# Designing an antibody Fv against Dtur_1444

The target is the putative regulatory protein Dtur_1444 from Dictyoglomus turgidum: MKLINIGFGNMVVSSRIVAIISPDSAPIKRFLSDAKTRNELIDATYGRKTRAVLVLDSGHIVLSALHPETIAARIEGGDKEEESS

The starting Fv, numbered sequentially along each chain: VH: EVQLQESGPSLVKPSQTLSLTCSVTGDSVTSRTWSWIRKFPGNKLEYMGYIRRSGIIYYHPSLKSRISITRDTSKNQYYLQLNSVTTEDTATYYCARGTGYYWGQGTSVTVSS VL: DIVLTQSPATLSVTPGDSVSLSCRASQSDVEDLHWYQQKSHESPRLLIKYITESASGIPSRFSGSGSGTDFTLSINSVETEDFGMYFCQQQYGKRITFGGGTKLEIK

This is the structural model for those sequences.
Amino acid sequence: MKLINIGFGNMVVSSRIVAIISPDSAPIKRFLSDAKTRNELIDATYGRKTRAVLVLDSGHIVLSALHPETIAARIEGGDKEEESS
Amino acid sequence: EVQLQESGPSLVKPSQTLSLTCSVTGDSVTSRTWSWIRKFPGNKLEYMGYIRRSGIIYYHPSLKSRISITRDTSKNQYYLQLNSVTTEDTATYYCARGTGYYWGQGTSVTVSS
Amino acid sequence: DIVLTQSPATLSVTPGDSVSLSCRASQSDVEDLHWYQQKSHESPRLLIKYITESASGIPSRFSGSGSGTDFTLSINSVETEDFGMYFCQQQYGKRITFGGGTKLEIK
């Protein structure tokens, strides 16, 4: 199990992330609005611009101010020992 | 343990295409992001681009018109092609996992008439 | 587009000295910062990832710190095997850039 920092010390279990999405489209904005009405939207941006939308296997949506590419690199990054722990 | 080994020509003439191979052992070319990085004379490093596990590719904007990164899963290799080289492409070329979590030993390439 | 300026360009020290190597970013938007060591005739190796985290197998005398635009690699009690080049690297989305390096050499 690997924890990924998604900004400001907030952590997500990397194996629980289903998708990392850019927030740049109207369908995504509706998707986020729907998640918010269900209390399934977690805003981890600390007021900064949302750059990534993380879809978790629980159905929760997490917003991050980090770019999708940075989060993807963190998921893939590290030495082989990170994958073992 | 992960090992990366660059191979290809050490001398390329201007205007030709530089083609390099990275052979990967101890990991799969489809399980990680694999990159090419070069070091110029004078110790300047440049991150050239990568291929993600999904096959999504990124190229440094200054190279976008002449660079190609591909892979062959059956050989567990990935490749760099740099077209229309000039003497300014003289460098040591490294393959690497991700942003530089593991590096190959490097291959020195000189572009000269 | 983020430029990393490393200083000093060359740092001459005696084994046993403690030193700090500076990496300064042109913008405060750096998302990740890593440090690499390259000894003569070797490939770079990862020393510190994510500003402060030691890579596997790296001696405890190496440590990283910093935030915003100012980042530091510290070497507590330099050993003879530590001489070589040190590079910082930043990531901001798709953009990955390296500093110009600091050469650590024997005085």

All structures and binding changes described here are computational predictions rather than experimental observations.

## The CDR2 loops and CDR-L3

Problem 1. How does heavy-chain R53Y with light-chain S56E+Y92V compare with the starting design, the first parent?

Solution. It ranks lower, so the parent stays. In the parent, heavy-chain Arg53 grazes target Glu76, light-chain Ser56 contacts target Asp79, and light-chain Tyr92 hydrogen-bonds to target Arg51 while resting against His67. Glutamate might repel Asp79, and valine cannot replace tyrosine's hydrogen bond, but the variant has no reliable pose and the three effects cannot be separated.

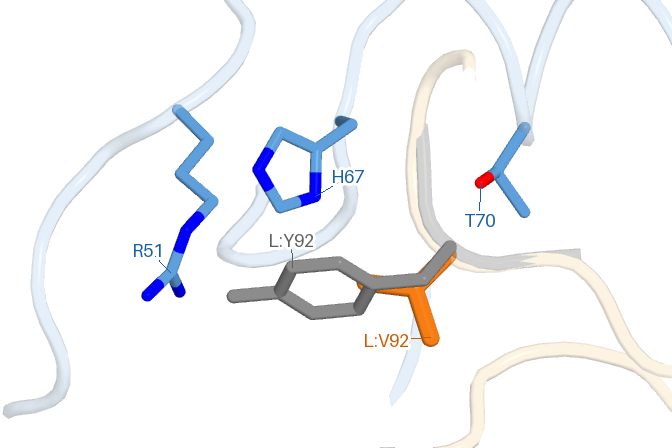
Light-chain Y92V beside target Arg51, His67 and Thr70, with the old side chain gray, the new one orange and target residues blue. In every panel, a dashed line is a polar contact in that particular model; the description keeps to bonds found in a majority of the models.

Problem 2. What does light-chain K94S do in CDR-L3?

Solution. The mutation is predicted to be harmful and is dropped. Lys94 lies against target Glu69 and forms a salt bridge with it. The variant's placement is uncertain, but short, neutral serine probably supplies neither the reach nor the attraction.

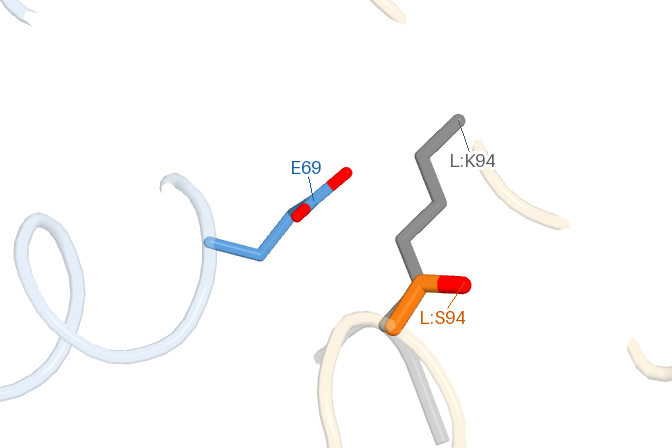
Light-chain K94S beside target Glu69.

Problem 3. How does heavy-chain Y50E, in CDR-H2, fare?

Solution. It ranks far worse and is discarded. Tyr50 only brushes target Glu69, so lost contact explains little. A carboxylate beside Glu69 may be repelled, although there is no dependable pose to confirm this.

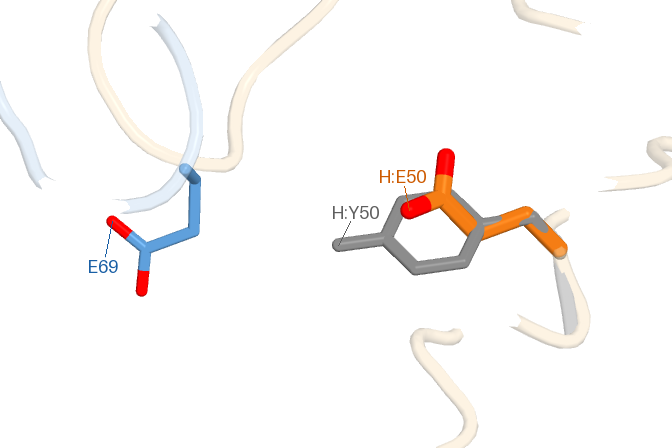
Heavy-chain Y50E, overlaid on the parent's pose, near target Glu69.

## CDR-L1 and CDR-H3

Problem 4. What follows from light-chain E31F, in CDR-L1?

Solution. This is predicted to be very damaging, and the parent stands. Glu31 nestles against target Leu66, His67 and Thr70. It hydrogen-bonds to Thr70 and to both the side chain and backbone of His67, while its own backbone bonds to target Arg74. Phenylalanine cannot make those side-chain hydrogen bonds, which may be why the variant has no well-defined placement.

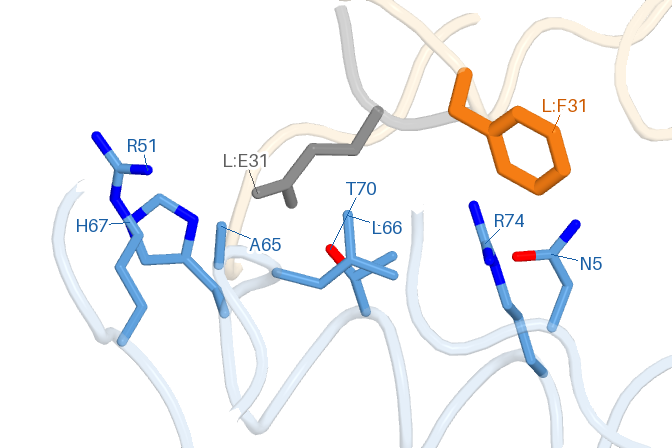
Light-chain E31F, overlaid on the parent's pose, near target Leu66, His67, Thr70 and Arg74.

Problem 5. Where does heavy-chain Y101R with light-chain R95P rank?

Solution. Far lower, so neither is kept. Heavy-chain Tyr101 covers target Gly77 and Gly78, whose lack of side chains lets a flat ring approach closely. Light-chain Arg95 has no lasting target contact, but proline could distort CDR-L3. Either mutation might account for the unreliable pose.

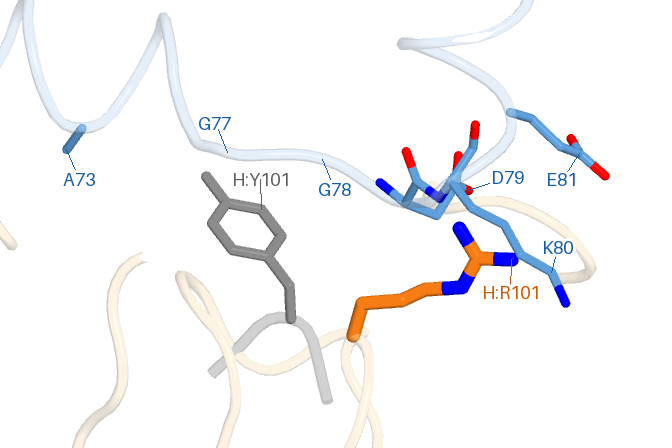
Heavy-chain Y101R, overlaid on the parent's pose, near target Gly77, Gly78 and their neighbours.

Problem 6. What is the effect of heavy-chain T33S+Y101K with light-chain E31I?

Solution. The variant is markedly inferior by the score and is set aside. Heavy-chain Thr33 hydrogen-bonds to target Glu76 through both backbone and side chain. Serine could preserve that, but lysine removes the ring over the target glycines, and isoleucine removes the carboxylate facing target His67 and Thr70. The modelled complex is uncertain, and no single cause is isolated.

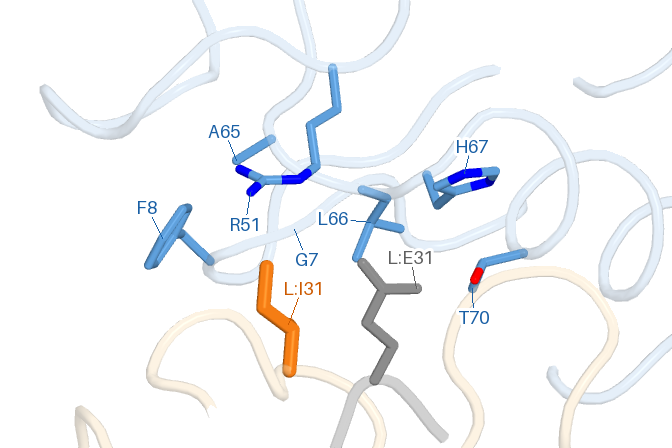
Light-chain E31I near target Leu66, His67 and Thr70.

Problem 7. How does heavy-chain Y102F with light-chain D32N+G93D perform?

Solution. It ranks much worse and is not retained. In the parent, heavy-chain Tyr102 leans on target Asp79 and hydrogen-bonds to the Lys80 backbone. Light-chain Asp32 forms a salt bridge with target Arg74, and the light-chain Gly93 backbone bonds to target Thr70. Losing a hydroxyl, a charge or glycine's flexibility could each contribute, though the variant cannot be placed reliably.

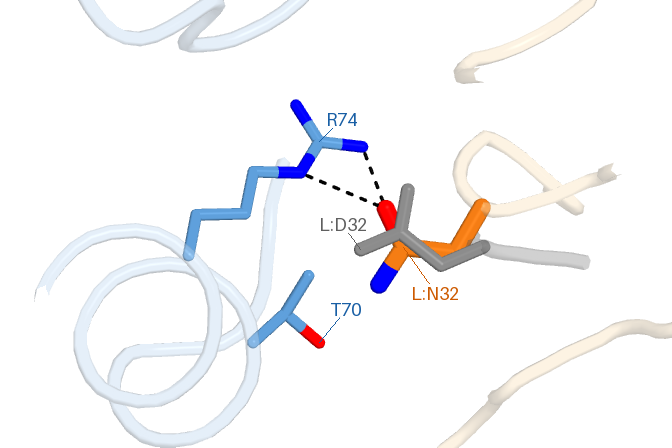
Light-chain D32N beside target Thr70 and Arg74.

## CDR-L3 against the target helix

Problem 8. What happens with light-chain Q91R?

Solution. It is predicted to be advantageous and becomes the parent. Gln91 only skims Glu69, Thr70 and Ala73 on the target helix, whereas Arg91 settles against Thr70 and Ala73. The longer side chain plausibly fills a gap. Elsewhere, heavy-chain Arg32 gains contact with target Lys80.

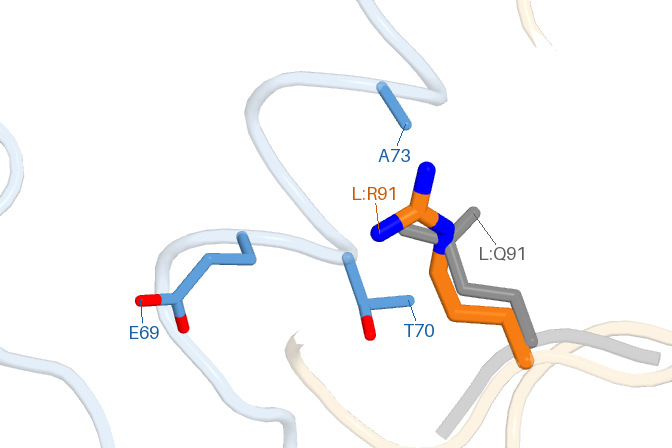
Light-chain Q91R beside target Glu69, Thr70 and Ala73.

Problem 9. How does light-chain R91K compare with this parent?

Solution. It ranks far lower, so arginine stays. Lysine, like glutamine, makes only glancing contact with the helix. Heavy-chain Arg97 gains a hydrogen bond to the target Lys80 backbone, but heavy-chain Thr33 and light-chain Gly93 lose hydrogen bonds, and light-chain Tyr50 leaves target Arg74. Positive charge alone seems insufficient; arginine's reach and flat guanidinium group probably matter.

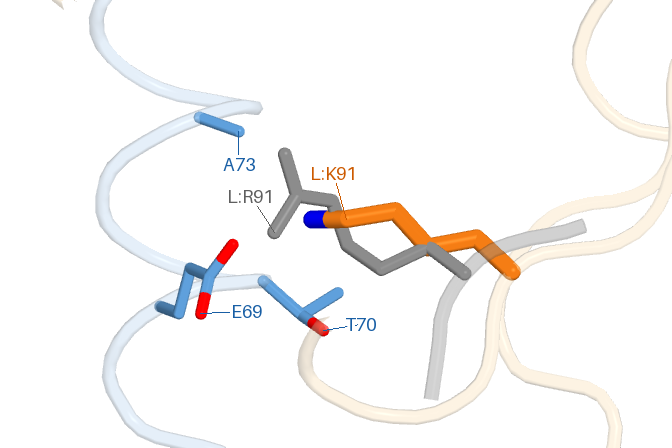
Light-chain R91K beside target Glu69, Thr70 and Ala73.

## Around target His67 and Arg74

Problem 10. What does light-chain E31Y+K94Y do?

Solution. The pair is predicted to be very harmful and is rejected. Tyrosine's hydroxyl is unlikely to reproduce the bonds from Glu31 to target His67 and Thr70. Lys94, which in this parent touches target Glu69 without a salt bridge, is replaced too. Neither ring can be located with confidence.

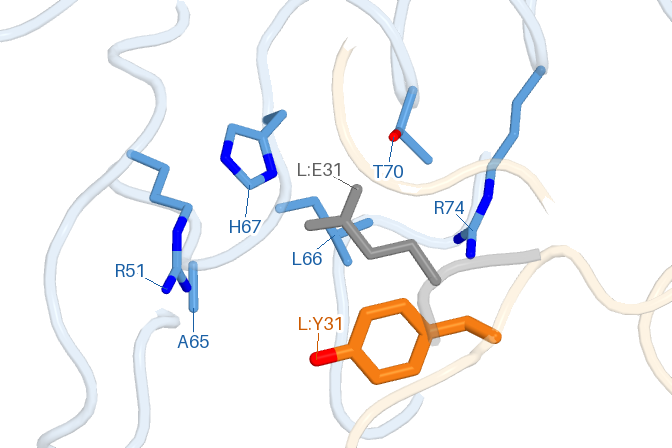
Light-chain E31Y, overlaid on the parent's pose, near target Leu66, His67, Thr70 and Arg74.

Problem 11. How does light-chain E31P+E53V+Y92F fare?

Solution. It ranks far worse, leaving the parent unchanged. Proline removes the Glu31 carboxylate and constrains the backbone, while phenylalanine lacks the hydroxyl available to target Arg51. Glu53 has no persistent target contact. Lost hydrogen bonding is a reasonable inference, but no trustworthy pose supports it.

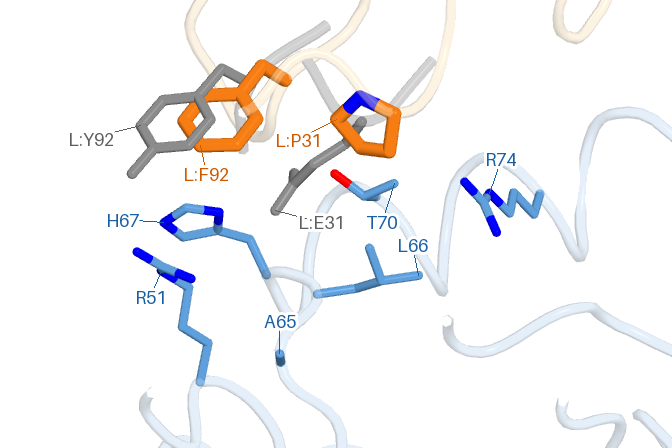
Light-chain E31P+Y92F, overlaid on the parent's pose, near target Arg51, His67, Thr70 and Arg74.

Problem 12. What does light-chain D32N do alone?

Solution. It is predicted to be severely damaging, so Asp32 remains. Asparagine has nearly the same shape but cannot form the salt bridge with target Arg74, and the pose becomes uncertain. This points to the charge itself, and suggests that D32N could have been enough to explain trial 7.

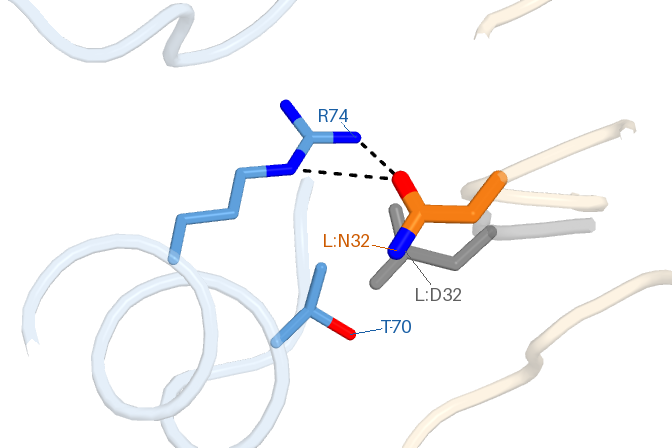
Light-chain D32N with target Thr70 and Arg74.

## The target helix and its acidic tail

Problem 13. Where does heavy-chain R32Y with light-chain S56R rank?

Solution. Higher, and both mutations enter the parent. Heavy-chain Arg32, in CDR-H1, touches target Glu76 but sits close to the like charge of Lys80. Tyrosine keeps the Glu76 contact and hydrogen-bonds to target Glu83. Light-chain Ser56, in CDR-L2, has no stable contact by now, whereas arginine forms a salt bridge with target Glu81. Relieved repulsion, added attraction or both may explain the gain.

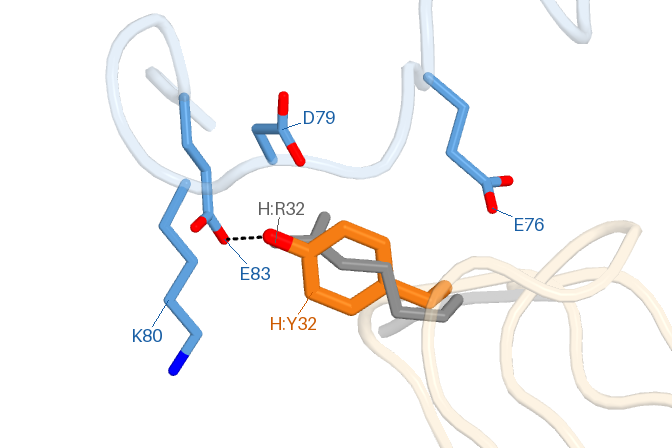
Heavy-chain R32Y near target Glu76, Asp79, Lys80 and Glu83.

Problem 14. What comes of heavy-chain R52W+G98A with light-chain R95I?

Solution. The variant is superior by the score and becomes the parent. Heavy-chain Arg52, in CDR-H2, scarcely reaches target Glu69 and Ala72, while tryptophan lies across both and Ala73. Small alanines plausibly leave room for its broad ring. Heavy-chain Ala98 just reaches target Glu76, and light-chain position 95 still has no regular contact.

The pose also shifts. Heavy-chain Thr99 and Tyr101 gain packing against target Glu76 and Glu82 respectively, as does light-chain Asp32 against target Arg74. Heavy-chain Arg97 and Tyr101 leave target Gly78, and heavy-chain Asp27 loses a salt bridge with target Lys80. The credit belongs to the combination.

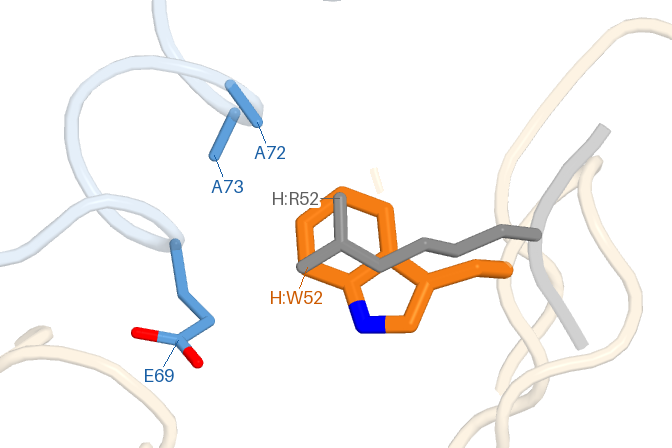
Heavy-chain R52W beside target Glu69, Ala72 and Ala73.

Problem 15. How does heavy-chain Y102N with light-chain G93H+K94Y perform?

Solution. It ranks much lower and is dropped. Light-chain His93 touches target His67 and hydrogen-bonds to Glu69, replacing glycine's backbone bond to Thr70. Light-chain Tyr94 hardly meets Glu69, and heavy-chain Asn102 loses a faint contact with target Glu82. Heavy-chain Tyr32 gains contact with target Lys80, but packing is lost between heavy-chain Trp52 and target Glu69, heavy-chain Thr99 and target Glu76, and light-chain Asp32 and target Arg74. Extra bulk in CDR-L3 may disturb the wider fit.

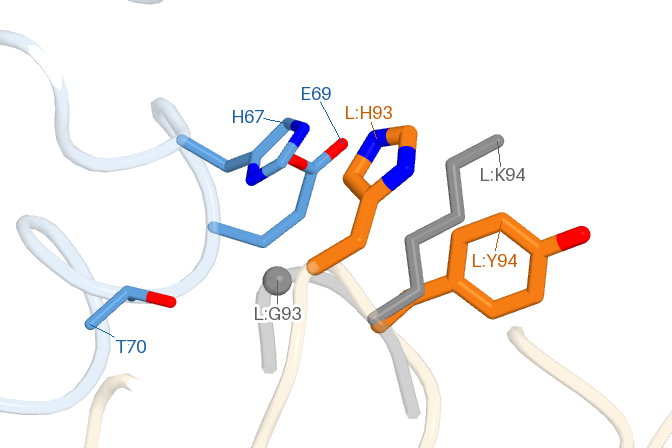
Light-chain G93H+K94Y beside target His67, Glu69 and Thr70.

## The whole interface

The best design comes from trial 14 and carries heavy-chain R32Y+R52W+G98A and light-chain S56R+Q91R+R95I. It ranks far better than the start, and its interface is predicted with confidence.

Its sequence: VH: EVQLQESGPSLVKPSQTLSLTCSVTGDSVTSYTWSWIRKFPGNKLEYMGYIWRSGIIYYHPSLKSRISITRDTSKNQYYLQLNSVTTEDTATYYCARATGYYWGQGTSVTVSS VL: DIVLTQSPATLSVTPGDSVSLSCRASQSDVEDLHWYQQKSHESPRLLIKYITESARGIPSRFSGSGSGTDFTLSINSVETEDFGMYFCQQRYGKIITFGGGTKLEIK

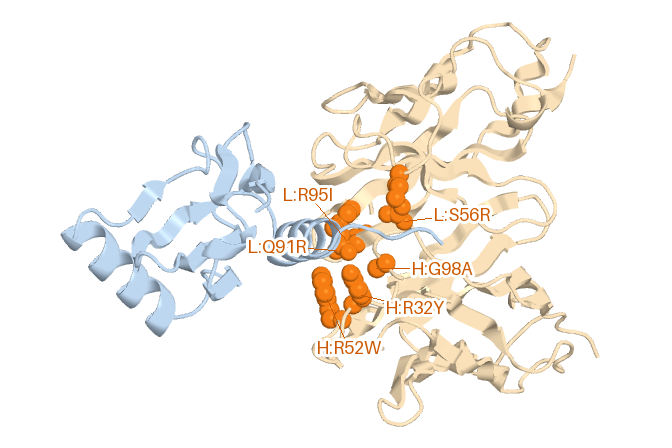
The final complex, with the target pale blue, the binder pale orange and side chains that differ from the start as orange spheres.

On the light chain, the predictions favor Glu31 for hydrogen bonds to target His67 and Thr70, negatively charged Asp32 opposite target Arg74, Arg91 against target Thr70 and Ala73, and long, basic Lys94 beside target Glu69. Single mutations support each choice. Light-chain Tyr92 and Gly93 add hydrogen bonds but are tested only in combinations.

Grouped mutations also favor aromatic heavy-chain Tyr32 and Trp52 along the helix, and basic light-chain Arg56 toward the acidic tail, where it ends up bonding to the target Glu82 backbone. In the final model, heavy-chain Thr33 hydrogen-bonds to target Glu76, while heavy-chain Arg53 and Arg97 form salt bridges with target Asp79 and Glu82 respectively.

The predictions disfavor removing either of those CDR-L1 carboxylates, substituting lysine at light-chain position 91, placing glutamate at heavy-chain position 50 and, less certainly, putting a basic residue at heavy-chain position 101 or crowding light-chain positions 93 and 94.